The starting design was a 75-residue minibinder directed at an Rrf2 family transcriptional regulator from an unclassified Candidatus Omnitrophota bacterium.

Target sequence: MKISAKTEYACQALLELALHWPKVEPVQINTIADKHKISLKFLPHILLQLKQFGYVESSRGQKGGYLLAKSPKEISLVDVVTHFNDLKIKGPVQRSKGKVGNVLAAIWEETDQVLLNHLKNINFEDIAQRERKLTKIPMYTI

Starting design: SMSIAEKKKAVNKEMNELFEEMEALEEKYDGIKYKNGDADAYEKKASPEDKARLAELDKELSKSAKELEKLMAQE

Backbone model:
């Protein structure tokens, strides 16, 4: 499975919004772009799609911004990846009659299911907690 | 003839395809996936043909995004 840059940017935007959850102050697009090094050429369109999928709300006004539309616990990584990357196996498995092509196709299907199940068990609260641990290493110890 | 839901799916698919082509063009020259907003690397190295194609894709993406906004407002 290959993750496109667009899907990566969508996940980074959702992560940033998850780090602000449950705050009610909207996160500005420039904050998201600057922190995650995402081009403003793409980010507004990605956020529009995330809003259309029901993950994000936008607020209007001179200082418009974004919030998660629901708890990060309710946003699974597999659902986001599916919306932005078609999780179909790239290209059909090459089949040769009289060879183990059917066995290999079954193995590839099983491998796909392991990947899908792994992603299904990860939500954006899990990702946010992992990010907080990585960026909040104490400078002092007891 | 198409429902709003079907139109939104089609527009999302087109937007995803445009993103993929734009990404492929920029990867040819620097491998920077819009990291640091480094359009300078692309501008310095990209052929005139690839720059023109990227500009055309950017216009098409903006047009598709406006269409998606219209469809969302019709709900």
């Amino acid at each position: 499975m290959k993750i496109s840059a667009k899907t990566e940017y969508a996940c980074q935007a959702l992560l940033e919004l998850a780090l602000h959850w449950p705050k009610v102050e909207p996160v500005q697009i420039n904050t998201i772009a600057d922190k995650h090094k995402i081009s403003l050429k793409f980010l507004p369109h990605i956020l529009l799609q995330l809003k259309q999928f029901g993950y994000v709300e936008s607020s209007r006004g001179q200082k418009g911004g974004y919030l998660l539309a629901k708890s990060p616990k309710e946003i699974s990584l597999v659902d986001v990846v599916t919306h932005f990357n078609d999780l179909k196996i790239k290209g059909p498995v090459q089949r040769s009659k009289g060879k183990v092509g059917n066995v290999l196709a079954a193995i590839w299907e099983e491998t796909d299911q392991v990947l899908l199940n792994h992603l299904k068990n990860i939500n954006f609260e899990d990702i946010a907690q992992r990010e907080r641990k990585l960026t909040k290493i104490p400078m002092y110890t007891i | 003839s198409m429902s709003i839901a079907e139109k939104k799916k089609a527009v999302n698919k087109e937007m995803n395809e445009l993103f993929e082509e734009m990404e492929a063009l920029e990867e040819k020259y620097d491998g920077i996936k819009y990291k640091n907003g480094d359009a300078d690397a692309y501008e310095k190295k990209a052929s005139p043909e690839d720059k023109a194609r990227l500009a055309e894709l950017d216009k098409e993406l903006s047009k598709s995004a406006k269409e998606l906004e219209k469809l969302m407002a019709q709900e």

The binder sat on a largely helical surface, using its first and third helices. On helix 1, Asn12 hydrogen-bonded to the target's Gln49 and Gln52, Asn16 to Gln49, and Glu23 to the backbone of Ala5. Met15 lay against the target's His45 and Gln49, while Phe19, Met22 and the loop residue Tyr34 gathered around its Phe42. On helix 3, Leu61, Ala65, Leu68, Glu69 and Met72 together covered the target's His45, Leu48, Lys51 and Gln52.

All structures were predicted, and every binding outcome was computed from them rather than measured. Each mutant was made from the working design, the best one so far, and compared with it.

## Mutant 1

The p.Met72Leu mutation compromised predicted affinity. On helix 3, methionine had touched the target's Lys51 and Gln52, whereas leucine reached only Gln52. The binder's Asn12 also lost its hydrogen bond to Gln52. The shorter side chain probably covered too little, despite a new salt bridge from binder Glu27 to target Lys2.

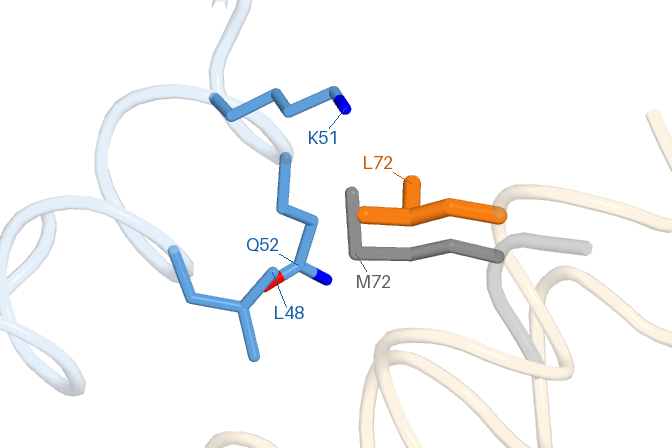
The p.Met72Leu site near Leu48, Lys51 and Gln52, with the old side chain gray, the new one orange and target residues blue. Only one of the repeated predictions is pictured each time, with dashes for its possible hydrogen bonds; the discussion ignores those that don't recur across predictions.

## Mutant 2

The variant carrying p.Met15Arg and p.Leu68Asp was predicted to be a far weaker binder. It could not be placed reliably on the target. Both mutations put charges where nonpolar side chains had packed, Met15 on the target's His45 and Gln49, and Leu68 on its Leu48 and Gln52. Either could have been responsible.

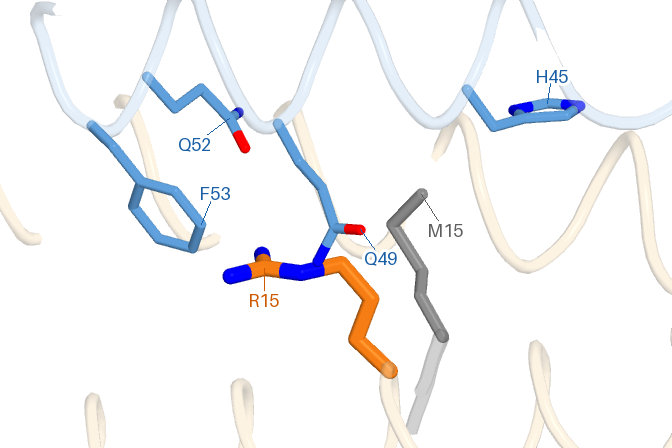
The p.Met15Arg site with target His45, Gln49, Gln52 and Phe53.

## Mutant 3

Benchmarked against the working design, p.Tyr34Glu with p.Ala65Met ranked far lower for predicted binding. The loop tyrosine had rested on the target's Ser39 and Phe42, but glutamate made no lasting contact. Met65 extended alanine's contact with target His45 to Pro44 and Leu48. Losing the ring or crowding helix 3 might explain the drop.

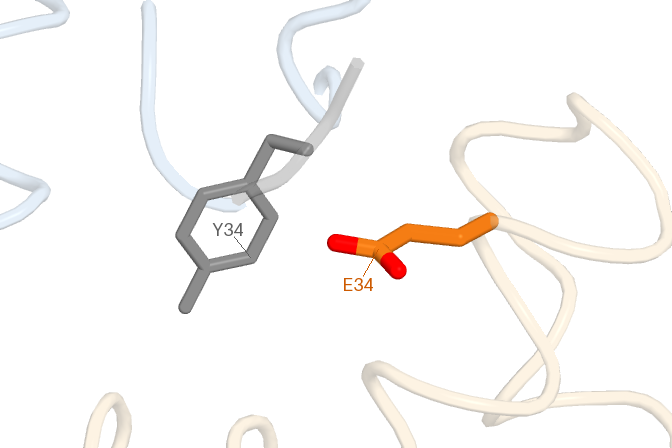
The p.Tyr34Glu site, with the old binder overlaid on the new pose and no target residue near enough to draw.

## Mutant 4

The p.Asp58Asn mutation left predicted affinity about unchanged and was not kept. Both side chains only grazed the target's Lys41 from helix 3. The binder's Glu26 gained a salt bridge to that lysine, perhaps making up for the removed charge.

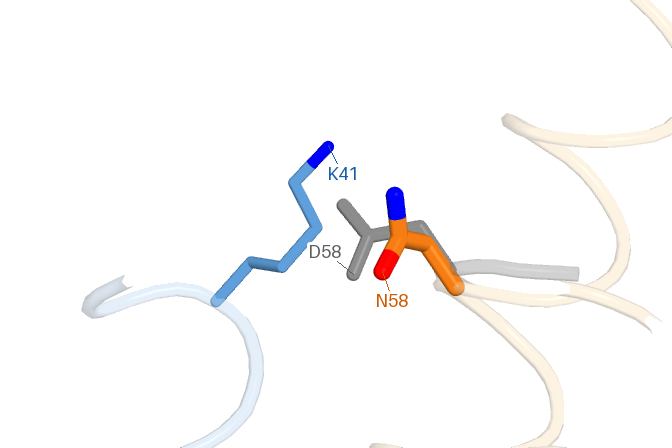
The p.Asp58Asn site with target Lys41.

## Mutant 5

The p.Met15Gln variant was modelled as a much weaker binder, with no dependable pose. Glutamine is close to methionine in length but ends in a polar amide. This suggested that the surface formed by the target's His45 and Gln49 needed a nonpolar partner.

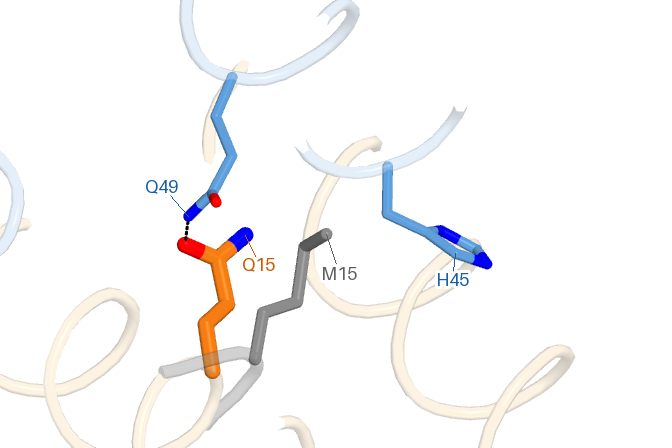
The p.Met15Gln site with target His45 and Gln49.

## Mutant 6

Combining p.Ser62Thr and p.Leu68His put predicted binding far below the working design. The pose became uncertain. On helix 3, Ser62 had only brushed the target's His45, whereas Leu68 had packed against its Leu48 and Gln52. The polar ring at 68 was the likelier cause, though it was not tested alone.

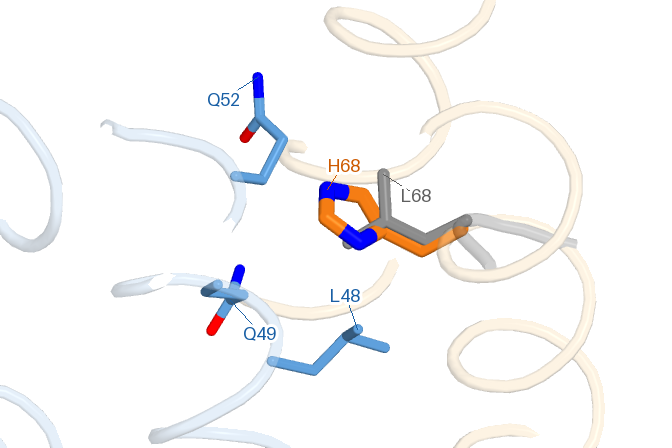
The p.Leu68His site, overlaid on the earlier design's pose, with target Leu48, Gln49 and Gln52.

## Mutant 7

Together, p.Lys8Thr and p.Phe19His lowered predicted affinity. The binder adopted a different pose, with Thr8 on the target's Leu48, where lysine had skimmed Gln52. His19 kept the contact with target Phe42 and hydrogen-bonded to His45, but lost Lys6 and Ile46. A polar ring may have suited this largely hydrophobic patch poorly, although the two effects were not separated.

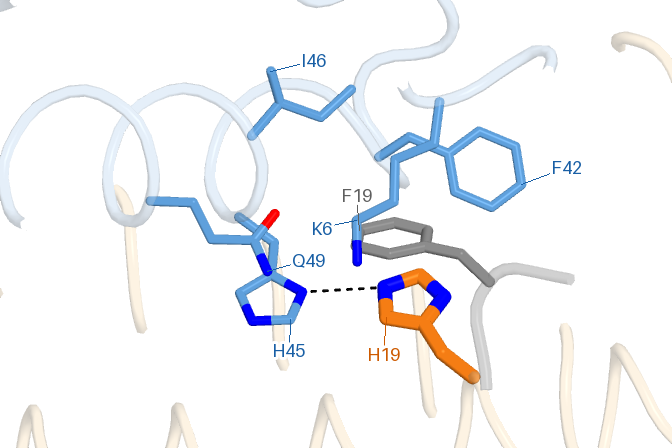
The p.Phe19His site with target Lys6, Phe42, His45, Ile46 and Gln49.

## Mutant 8

The p.Met72Trp variant was expected to bind far more weakly. No convincing pose emerged. A bulky, rigid indole probably could not follow methionine's path along the target's Lys51 and Gln52. With the leucine result, this pointed to a need for both reach and flexibility.

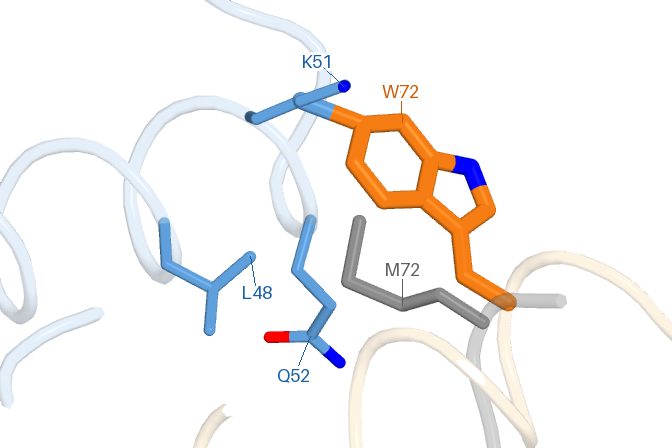
The p.Met72Trp site with target Leu48, Lys51 and Gln52.

## Mutant 9

Against the working design, p.Asn12Met ranked about equally for predicted binding and was set aside. Methionine gave up the hydrogen bonds to the target's Gln49 and Gln52 but packed against both and retained Phe53. That packing, plus a new hydrogen bond from binder Lys8 to Gln52, may have balanced the loss.

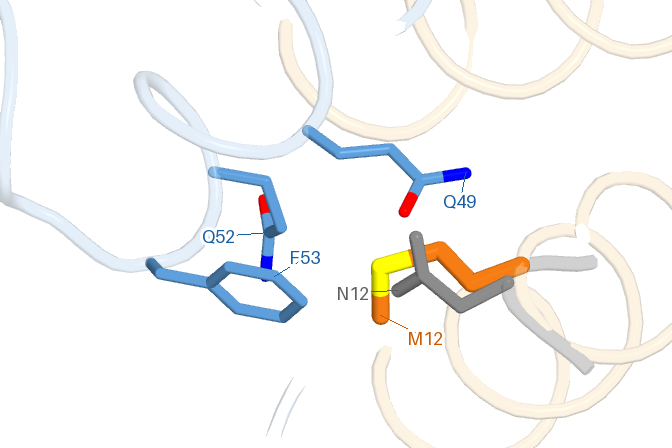
The p.Asn12Met site with target Gln49, Gln52 and Phe53.

## Mutant 10

The p.Met15Thr and p.Glu23Ser mutations severely reduced predicted affinity. The model found no reliable placement. Both shortened helix 1 side chains, threatening Met15's packing on the target's His45 and Gln49 and Glu23's hydrogen bond to its Ala5 backbone. Since changing Met15 alone had been costly, Glu23's importance remained unclear.

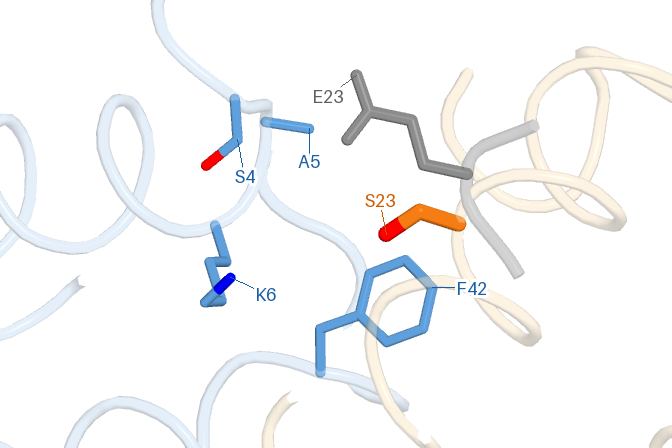
The p.Glu23Ser site with target Ser4, Ala5, Lys6 and Phe42.

## Mutant 11

The p.Lys8Leu variant was a stronger predicted binder and became the working design. Early in helix 1, lysine had scarcely met the target's Gln52, while leucine packed against it. A nonpolar side chain probably covered the glutamine's carbons without the cost of shielding a charge from water.

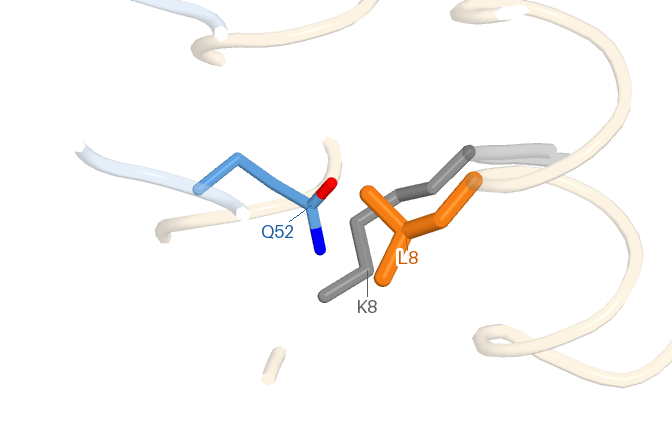
The p.Lys8Leu site with target Gln52.

## Mutant 12

Compared with the working design, p.Phe19Met ranked higher for predicted binding and was carried forward. Methionine kept the target's Lys6, Phe42 and Ile46 but no longer touched His45, and the binder's Glu20 now packed on Lys6. A flexible hydrophobic chain may have fitted this patch better than a ring.

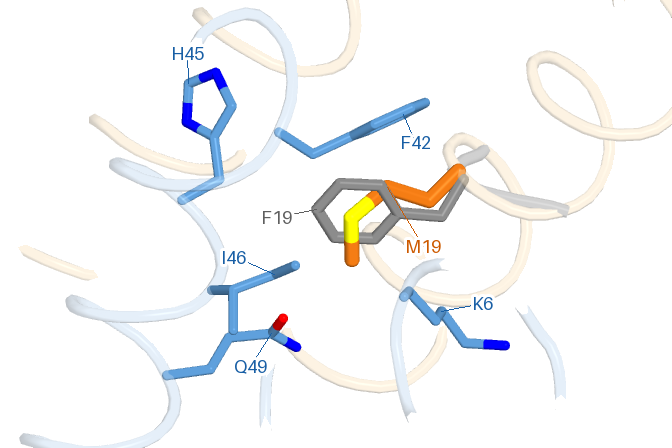
The p.Phe19Met site with target Lys6, Phe42, His45, Ile46 and Gln49.

## Mutant 13

The p.Glu20Asp and p.Glu26Tyr mutations boosted predicted affinity, and both were kept. On helix 1, Asp20 preserved the packing and salt bridge with the target's Lys6 without glutamate's close approach to the like-charged Asp86. Tyr26 packed on target Phe42, which glutamate had only grazed. The pose shifted, bringing the binder's Ile32 onto Phe42 and its Tyr34 onto target Ala33, with a hydrogen bond to Asp34. Reduced repulsion, added packing or both could have helped.

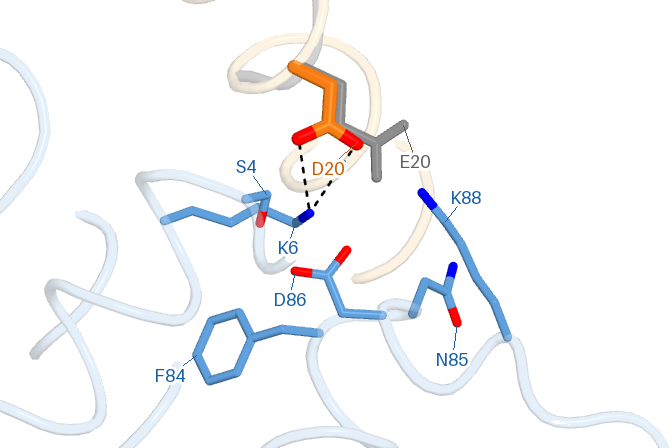
The p.Glu20Asp site with target Lys6, Asp86 and their neighbors.

## Mutant 14

The p.Ala65Gly variant was predicted to bind about as well as the working design and was not adopted. Alanine was by now only marginally touching the target's His45 and Leu48, and glycine still skimmed Leu48. The methyl group apparently contributed little.

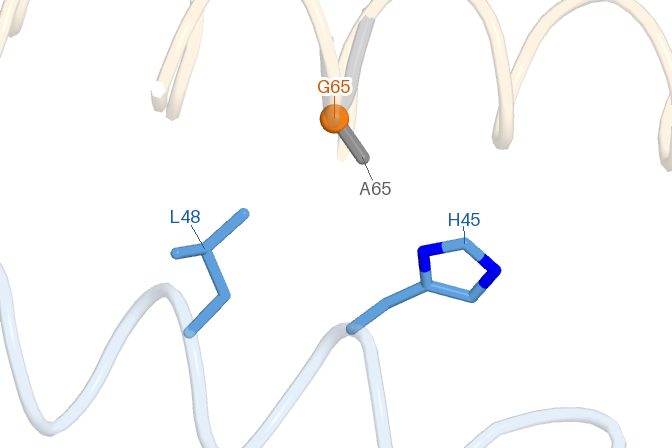
The p.Ala65Gly site with target His45 and Leu48.

## Mutant 15

Set against the working design, p.Met22Leu with p.Leu68Gln ranked far lower for predicted binding. Leu22 still met the target's Phe42. Gln68 kept target Leu48 and Gln52, adding a hydrogen bond to the latter, but lost Gln49. The binder's Met19, Asp20 and Ile32 also lost packing on Ile46, Lys6 and Phe42, respectively. Polarity at 68 was again suspect, but branching at 22 could also have disturbed the fit.

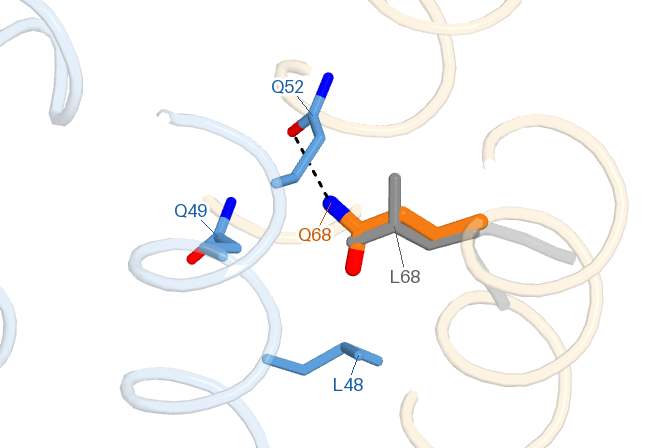
The p.Leu68Gln site with target Leu48, Gln49 and Gln52.

## Mutant 16

The p.Glu75Gln mutation spared predicted affinity, leaving the working design in place. The terminal glutamate had hardly reached the target's Gln52, and glutamine held no steady contact, so charge here seemed unimportant.

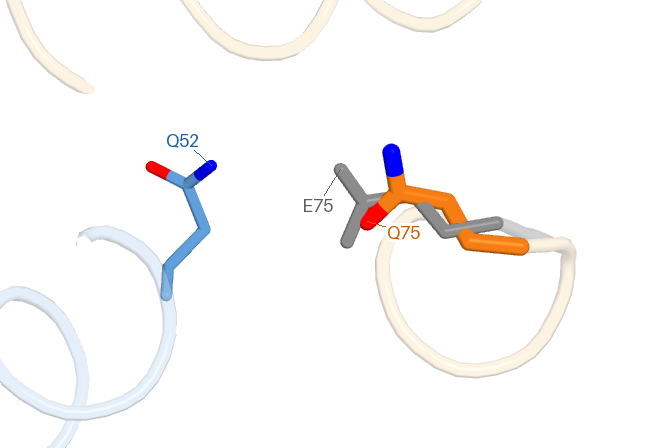
The p.Glu75Gln site with target Gln52.

## Mutant 17

The p.Met15Glu variant was a far weaker binder in the prediction. Glutamate traded packing on the target's His45 and Gln49 for a hydrogen bond to His45 and a salt bridge with Lys6. The pose shifted, pulling the binder's Leu8 off Gln52 and moving its Asn12 hydrogen bonds from Gln49 and Gln52 to Lys6 and the Phe84 backbone. The new polar contacts apparently could not replace the original fit.

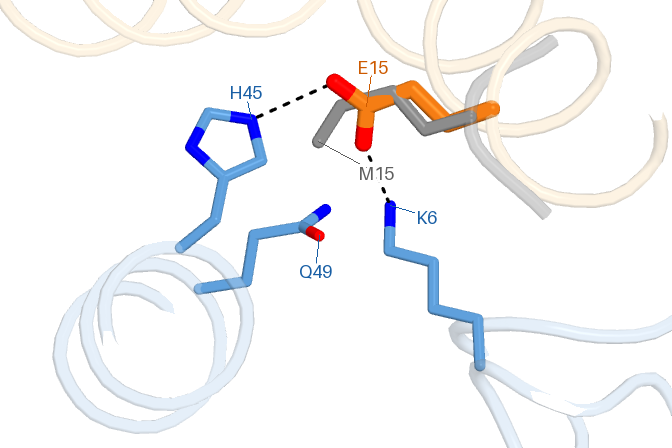
The p.Met15Glu site, with the old binder overlaid on the new pose, near target Lys6, His45 and Gln49.

## Mutant 18

Benchmarked against the working design, p.Leu8Met ranked about equally for predicted binding, so leucine stayed. Both packed on the target's Gln52, suggesting that nonpolar cover mattered more than exact shape.

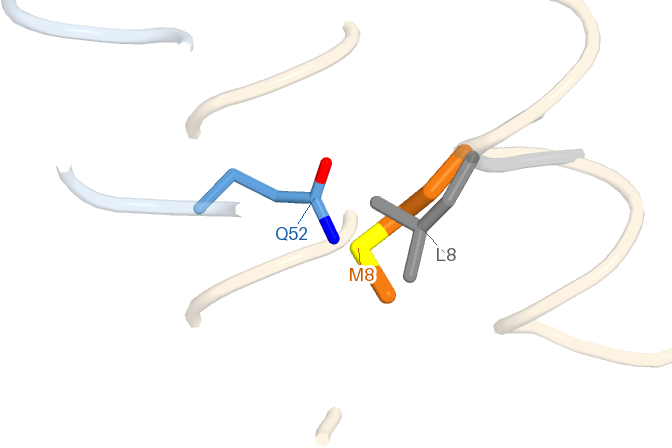
The p.Leu8Met site with target Gln52.

## The resulting design

The best design was mutant 13, which carried p.Lys8Leu, p.Phe19Met, p.Glu20Asp and p.Glu26Tyr. It had a confidently modelled interface and far better predicted binding than the start.

Final design: SMSIAEKLKAVNKEMNELMDEMEALYEKYDGIKYKNGDADAYEKKASPEDKARLAELDKELSKSAKELEKLMAQE

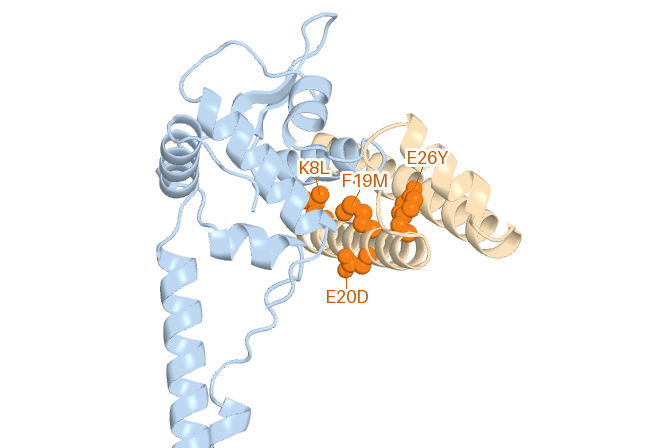
The final complex, with the target pale blue, the binder pale orange and the side chains changed from the start as orange spheres.

The predictions favored nonpolar cover along the target helix from Phe42 to Gln52. Binder Met15 on His45 and Gln49 was the clearest requirement, as every polar or charged replacement fared badly. Met72 outperformed both leucine and tryptophan, and Leu68 appeared important, although it was only changed in pairs. Leucine or methionine suited position 8, and methionine suited 19, with Met22, Tyr26 and Ile32 completing the cluster on target Phe42.

The favored polar contacts flanked this core: binder Asn16 to target Gln49 and the His83 backbone, Asp20 to Lys6, and Glu23 to the Ala5 backbone. Binder position 12 accepted either hydrogen bonding or packing, and 58, 65 and 75 tolerated small changes. The predictions argued against bulk at 72, against polar groups at 15 and probably 19 and 68, and, more tentatively, against an acid reaching toward the target's Asp86.